# Mutations in a minibinder against a Rhodobacterales PH domain-containing protein

The target was a PH domain-containing protein from Rhodobacterales.

Target sequence: MTWDGKKIVGLRDQTVGENAALYEFLLLPEEQVVREFKSVRDCLICTDRRVISIDVQGLRGKKKEFVSIAYASVTAFSVETAGTFDLDSELKIWLSGMGLVQFEFLKGADVMPLISLLSKATIGAK

Starting binder sequence: GITLRLAVIQEGGKYYLSIVNLSNPDQPPQNIEIEPDDTEEDFVEFANDLKEAFGVDAKEGLKILYKQYIDYLKKHPKDKSSKPIVDGEVIVSN

Predicted starting complex, target first:
């Protein structure tokens, strides 16, 4: 089983820190959370260094998988919109050695800070 | 308000609690895997996540789905097909 083709849907904005109990143990000193999104169970935590995908498994939610995706590891990304400005966003990220990961956000989610971080990393990072 | 359609579906030999937000039809379904040893209490306690995410009270609906799911399993112990299990849709609103 690979991460290739993994898709997380229904991501909506959260107040930064709202889900800190889930992810704070992973944060490095001085690492800052920029945006936080959540579906029914899964979270996407965007820091100034990486995204952390949190896959909460099953009805009981006792098993969780944390995936750290450094912006420097992103080889390409795409953003799909369905029209002008006010749209659901589909974000695809291609990762060296890991394949494709996809995120779909609810209408109105503020995805632009994440897109800016990806843009900076894919232009300047190797 | 928010209206959800809840159902148990089968795909690839696995069972999922499928959540469709009927109030936002552009949003794709969110499917949560049901493990073989999940209990009625596990279904019912998942209502807390739906209340947090959507503000709906899904406790009674999830009880109904669990009973339908268990009844289906008794009738189809080795079914590996992919299809909806039952006329088991439950509509919940706030």
């Amino acid at each position: 089983m690979t991460w290739d083709g993994k898709k997380i849907v229904g991501l909506r904005d959260q107040t930064v820190g709202e889900n800190a109990a889930l992810y704070e143990f992973l944060l490095l000193p001085e690492e800052q959370v920029v945006r936080e999104f959540k579906s029914v169970r899964d979270c996407l935590i965007c820091t100034d260094r990486r995204v952390i995908s949190i896959d909460v498994q099953g009805l009981r939610g006792k098993k969780k998988e944390f995936v750290s995706i450094a912006y420097a590891s992103v080889t390409a990304f795409s953003v799909e919109t369905a029209g002008t400005f006010d749209l659901d966003s589909e974000l695809k990220i291609w990762l060296s050695g890991m394949g494709l990961v996809q995120f779909e956000f609810l209408k109105g989610a503020d995805v632009m800070p994440l897109i800016s971080l990806l843009s900076k990393a894919t232009i300047g990072a190797k | 308000g928010i209206t959800l359609r809840l159902a148990v579906i089968q795909e690839g030999g696995k069972y999922y609690l499928s959540i469709v937000n009927l109030s936002n039809p552009d949003q794709p379904p969110q499917n949560i895997e049901i493990e073989p040893d999940d209990t009625e209490e596990d279904f019912v306690e998942f209502a807390n996540d739906l209340k947090e995410a959507f503000g709906v009270d899904a406790k009674e609906g999830l009880k109904i789905l669990y009973k339908q799911y268990i009844d289906y399993l008794k009738k189809h112990p080795k079914d590996k097909s992919s299809k909806p299990i039952v006329d088991g849709e439950v509509i919940v609103s706030n």

All structures and binding effects described here are computational predictions, not measurements.

(1) P29Y/F46R was predicted to weaken binding relative to the starting design, which remained the parent. In the binder's first helix, F46 had rested against target V40, R41 and L59. Arginine reached the L59 backbone with a hydrogen bond, but lost V40 and brought a positive charge close to R41, a likely source of repulsion. The loop residue P29 had only grazed target V9, and tyrosine found no lasting contact. The two effects were not separated.

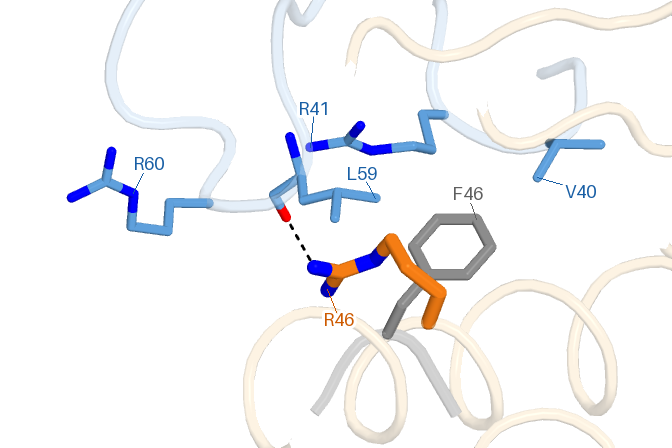
F46R beside target V40, R41, L59 and R60, with the old side chain in gray, the new one in orange and target residues in blue. Each close-up shows one of several predicted models, with close polar atoms joined by dashes; the text counts only contacts that most of the models share.

(2) E35Y was predicted to be neutral and was not retained. This binder loop glutamate had formed a salt bridge with target R60, whereas tyrosine merely brushed target G58. Binder D37 and D38 also paired with R60 in the parent, which may explain why E35 could be spared.

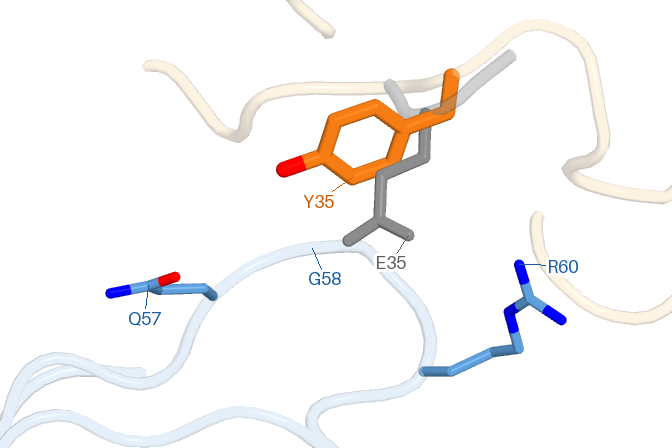
E35Y with target Q57, G58 and R60.

(3) Q27E/I34L was predicted to be beneficial and became the parent. Both positions lay in binder loops. Glutamate at 27 kept the glutamine's contact with target L106 and added a salt bridge to target R12, while leucine at 34 settled against target L59, which isoleucine had hardly reached. Hydrogen bonds also appeared from binder Q30 to the target V9 backbone and from the binder A53 backbone to R12. Either charge pairing or closer nonpolar packing could have contributed.

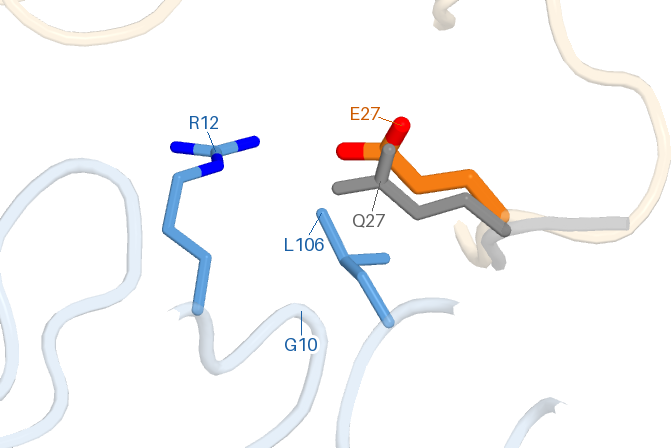
Q27E with target G10, R12 and L106.

(4) L34I/E52D left predicted binding about the same, and the parent was kept. Restoring isoleucine to the loop loosened the contact with target L59, although binder L17 regained its own contact there. In the first helix, E52 had paired with target K38 while lying near the like-charged target E18. The shorter aspartate engaged neither, so an attraction and a repulsion may have been lost together.

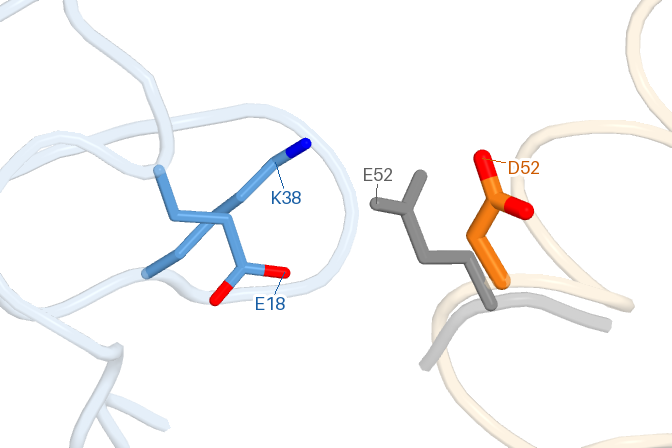
E52D with target E18 and K38.

(5) With A53R/F54D, predicted binding was much weaker, and the mutant was discarded. Both parental residues, in the first helix, had lain against target V40. R53 kept that contact and the backbone hydrogen bond to target R12, but set its own positive charge beside R12. D54 formed a salt bridge with R12 in place of the ring's contact with V40, and binder E52 lost target K38. Charged groups probably suited this nonpolar spot poorly, though neither mutation was tested alone.

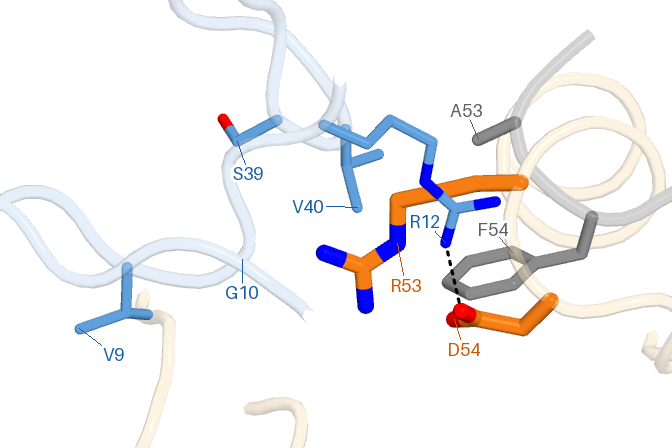
A53R/F54D with target V9, G10, R12, S39 and V40.

(6) L17K/E27Y was predicted to be strongly deleterious and was not carried forward. The complex could not be modelled with confidence, so the new contacts were unknown. In the parent, L17 on the binder's second strand lay at the fringe of target L59, and E27 engaged target R12 and L106. Tyrosine could not supply the charge that paired with R12, and lysine may have disturbed a nonpolar part of the binder, but both explanations remained conjecture.

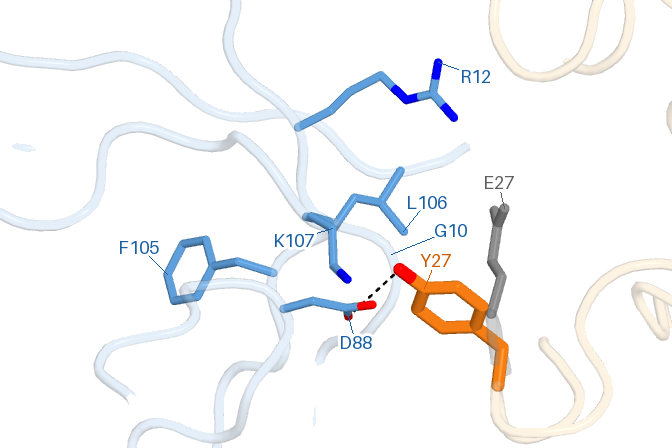
E27Y with target G10, R12, D88, F105, L106 and K107.

(7) D49N had no appreciable effect on predicted binding, so the parent stood. D49, in the first helix, had both leaned on target R41 and formed a salt bridge with it. The similarly sized but uncharged asparagine kept only the packing, and the hydrogen bond from binder Q30 moved from the backbone of target V9 to that of V40. The charge pair therefore appeared dispensable.

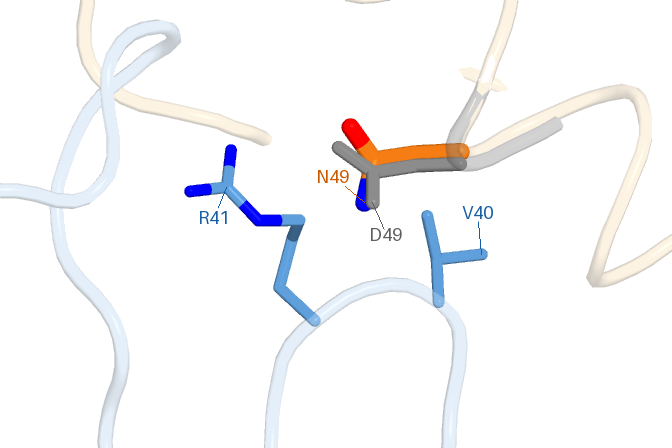
D49N with target V40 and R41.

(8) D49N/K63R was predicted to be neutral and was not adopted. Here N49 only skimmed target V40 and R41, again without the salt bridge, and binder Q30 made the same switch. Binder position 63, in the second helix, had no persistent target contact as either lysine or arginine, consistent with its adding nothing to D49N alone.

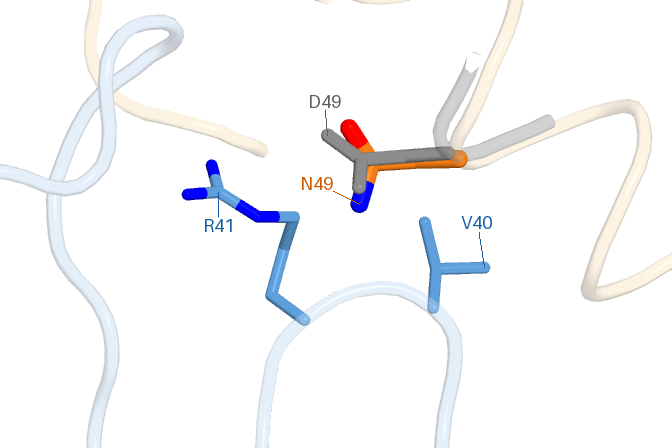
D49N with target V40 and R41.

(9) For L34M/D42W, predicted binding was weaker, and the parent was unchanged. Methionine preserved the loop's contact with target L59. D42, in the first helix, had touched both target L59 and R60, but tryptophan touched only R60, and the salt bridge from binder E35 to R60 disappeared. A bulky ring replacing an acid may have unsettled the acidic cluster around R60, although a cost from methionine could not be excluded.

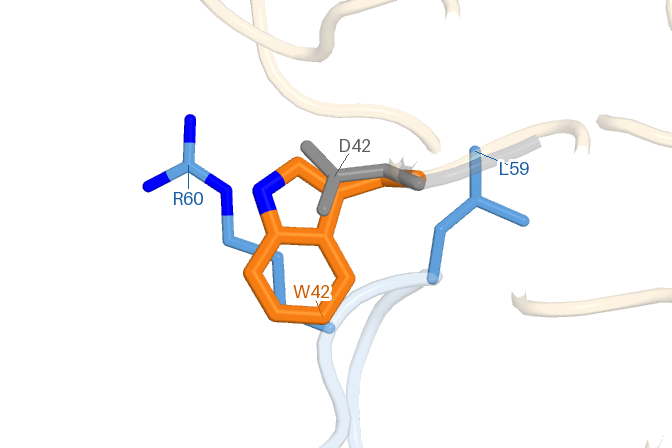
D42W with target L59 and R60.

(10) I32L was predicted to weaken binding and was set aside. From the binder's third strand, isoleucine had fitted against target G58 and L59, whereas leucine contacted target R41 instead. Binder Q30 lost its hydrogen bond to the target V9 backbone, and binder E35 its salt bridge to target R60. Because the two side chains are isomers, shape was the likely cause: isoleucine branches next to the backbone, which generally suits strands and here may have directed it toward L59.

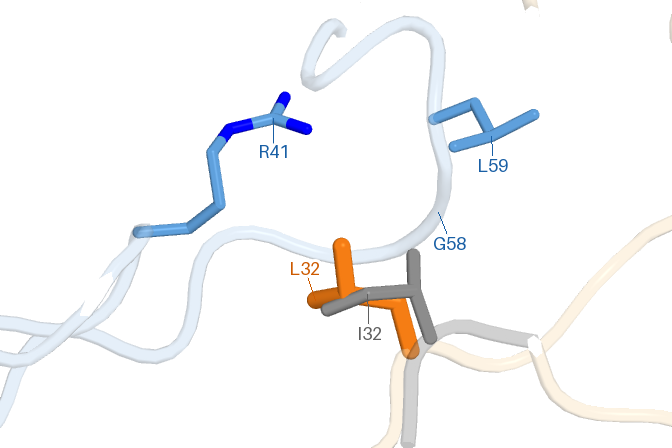
I32L with target R41, G58 and L59.

(11) F46Y was predicted to be deleterious and was not kept. Tyrosine met the same target residues from the first helix as phenylalanine had, namely V40, R41 and L59. Binder E35 lost its salt bridge to target R60, but that loss had been tolerated in mutant 2, so the contacts did not explain the result. The added hydroxyl may have been unfavorable in these largely nonpolar surroundings.

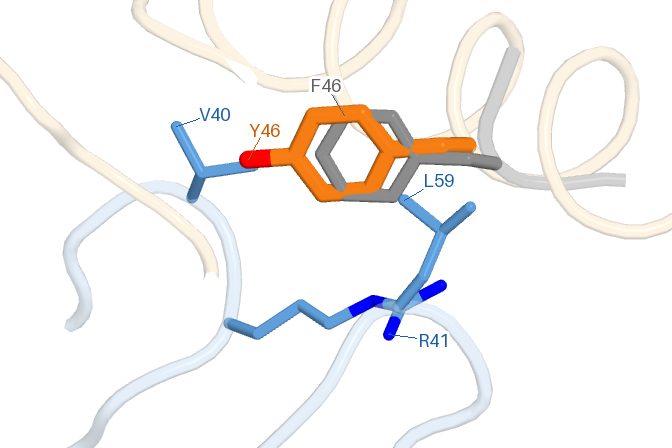
F46Y with target V40, R41 and L59.

(12) D49R/F54I was predicted to weaken binding greatly, leaving the parent in place. No reliable binding arrangement emerged for this pair of first-helix mutations. Arginine at 49 would have put a positive charge where aspartate had paired with target R41, a harsher change than the tolerated asparagine. Isoleucine at 54 removed the aromatic ring that had lain on target V40. Either or both could have been responsible.

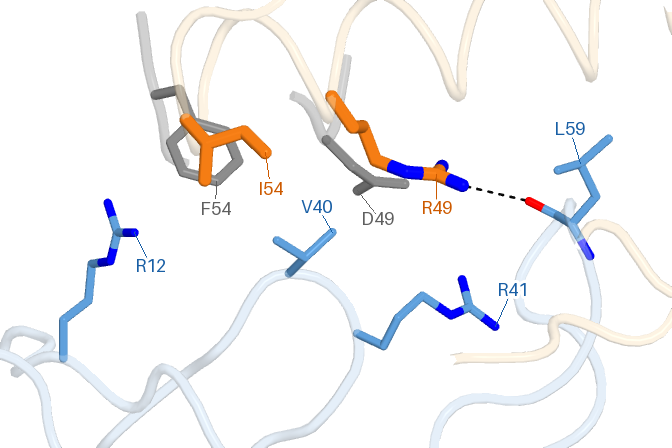
D49R/F54I with target R12, V40, R41 and L59.

(13) With E52D alone, predicted binding was essentially unchanged, and the parent was retained. As in mutant 4, shortening this helix side chain removed both the salt bridge to target K38 and the close approach to target E18. The similar outcomes of the two mutants suggested that leucine versus isoleucine at 34 mattered little, pointing indirectly to Q27E as the more useful mutation in mutant 3.

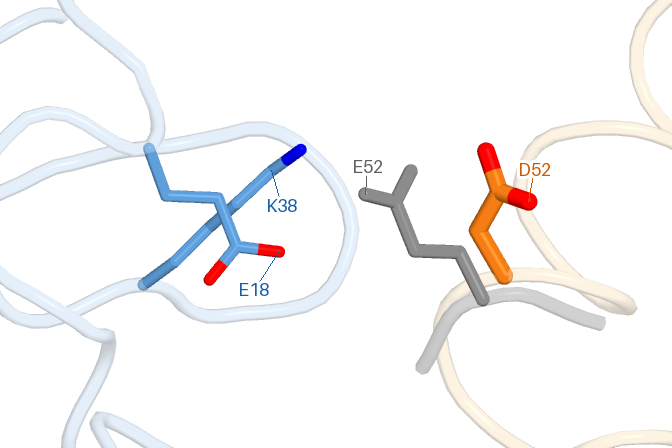
E52D with target E18 and K38.

(14) E35W was predicted to be neutral and was not taken further. The loop residue exchanged its salt bridge to target R60 for packing against target Q57, G58 and K63, and binder P28 gained a contact with target G10. Together with E35Y, this suggested a permissive position at which extra aromatic surface brought no net gain.

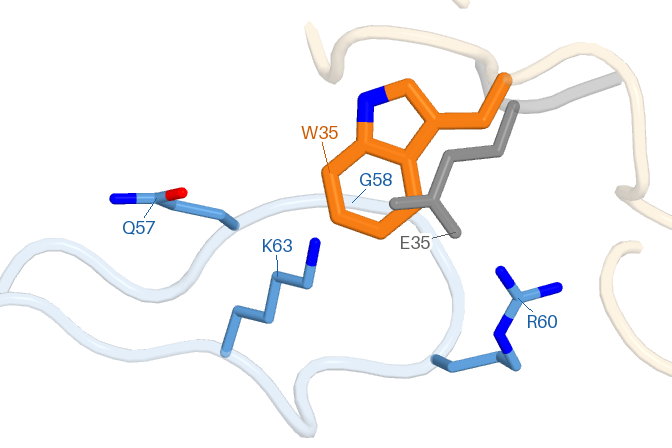
E35W with target Q57, G58, R60 and K63.

(15) E33D/F54Q gave weaker predicted binding and was dropped. Position 33, on the third strand, made only glancing contact with target G58 and L59 as either acid. In the first helix, glutamine at 54 scarcely reached target V40, on which phenylalanine had rested. Binder L50 gained a contact with V40, but binder Q30 lost its contacts with target V40 and V9, and binder E35 lost target R60. Poorer nonpolar coverage of V40 was a plausible cause, though the two mutations were not separated.

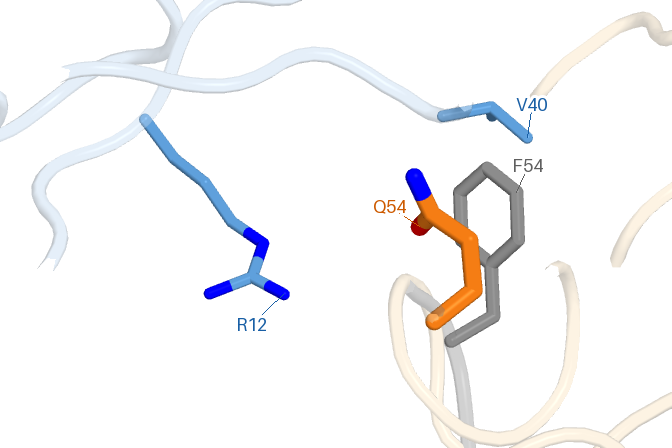
F54Q with target R12 and V40.

(16) D37E/K80L made little difference to predicted binding, and the parent was kept. Both positions lay in binder loops. The longer acid at 37 preserved the salt bridge to target R60, whose flexible side chain could presumably accommodate either length. Neither lysine nor leucine at 80 made sustained contact with the target.

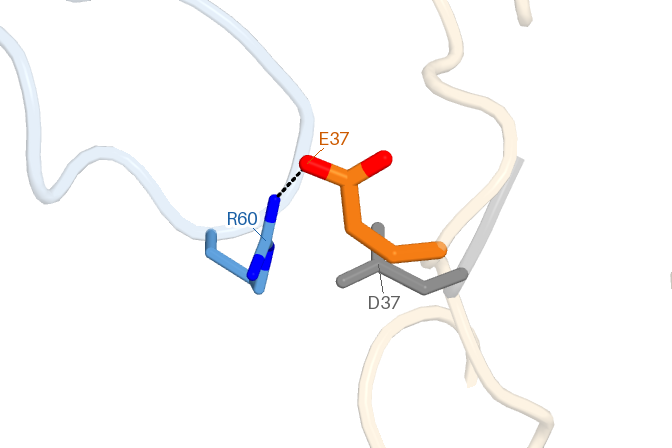
D37E with target R60.

(17) A53F was predicted to strengthen binding and became the parent. In the first helix, the small alanine side chain had reached only target V40. Phenylalanine kept the backbone hydrogen bond to target R12 and spread across target R12, S39, V40 and L106. Binder E52 lost its salt bridge to target K38, and the hydrogen bond from binder Q30 returned to the V40 backbone. The ring probably filled space that alanine had left vacant, without the like charge that arginine had brought to R12.

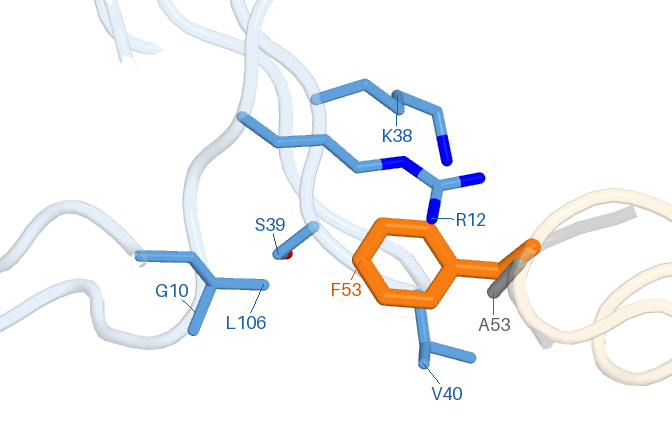
A53F with target G10, R12, K38, S39, V40 and L106.

(18) F46L was predicted to be neutral against the new parent and was not retained. The smaller helix side chain kept target L59 but no longer reached V40 or R41, and binder D42 lost a salt bridge to target R60. Given the earlier arginine and tyrosine mutants, nonpolar character seemed to matter more here than an aromatic ring, although only leucine was tested with F53 present.

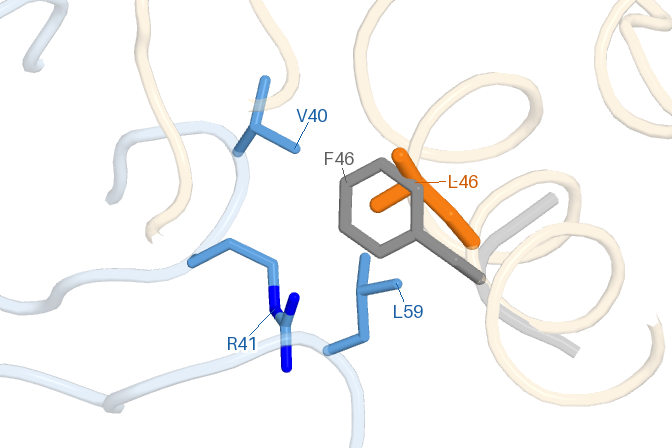
F46L with target V40, R41 and L59.

The best design was mutant 17, which carried Q27E/I34L/A53F. Its predicted binding was much stronger than that of the starting design, and its interface was modelled with confidence.

Final binder sequence: GITLRLAVIQEGGKYYLSIVNLSNPDEPPQNIELEPDDTEEDFVEFANDLKEFFGVDAKEGLKILYKQYIDYLKKHPKDKSSKPIVDGEVIVSN

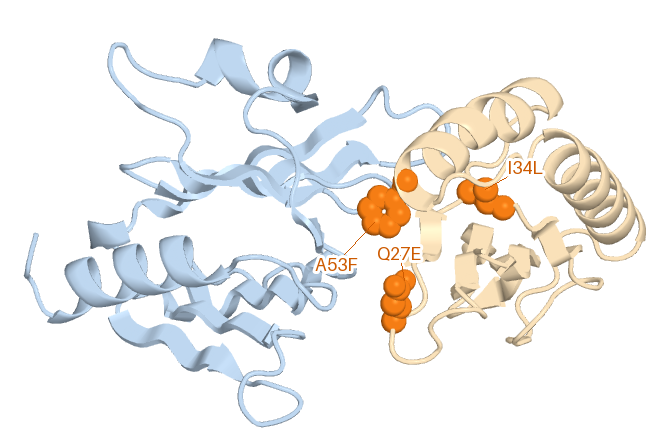
The final complex, with the target in pale blue, the binder in pale orange and the side chains changed by Q27E/I34L/A53F as orange spheres.

Overall, the predictions favored nonpolar coverage of target V40 and L59. Around V40, this meant phenylalanine at binder position 53, which also reached target R12, S39 and L106, supported by binder L50, F54 and a hydrogen bond from Q30 to the target backbone. Every mutant that replaced F54 had weaker predicted binding, though each carried a second mutation. Around L59, the predictions favored isoleucine at binder position 32 and phenylalanine or leucine at 46, with F43 and an aliphatic residue at 34 alongside.

Acidic binder residues suited the target's arginines, with D37, D38 and D42 at R60 and D49 at R41. E27 was also favored, although the salt bridge it first made to target R12 was not evident in the final model. Individual salt bridges from binder positions 35, 49 and 52 were expendable. The predictions argued against leucine at 32 and tyrosine at 46. On the less direct evidence of double mutants, they also discouraged L17K/E27Y, tryptophan at 42, polar side chains at 54, and arginine at 46, 49 or 53, where it would face the target's own positive charges.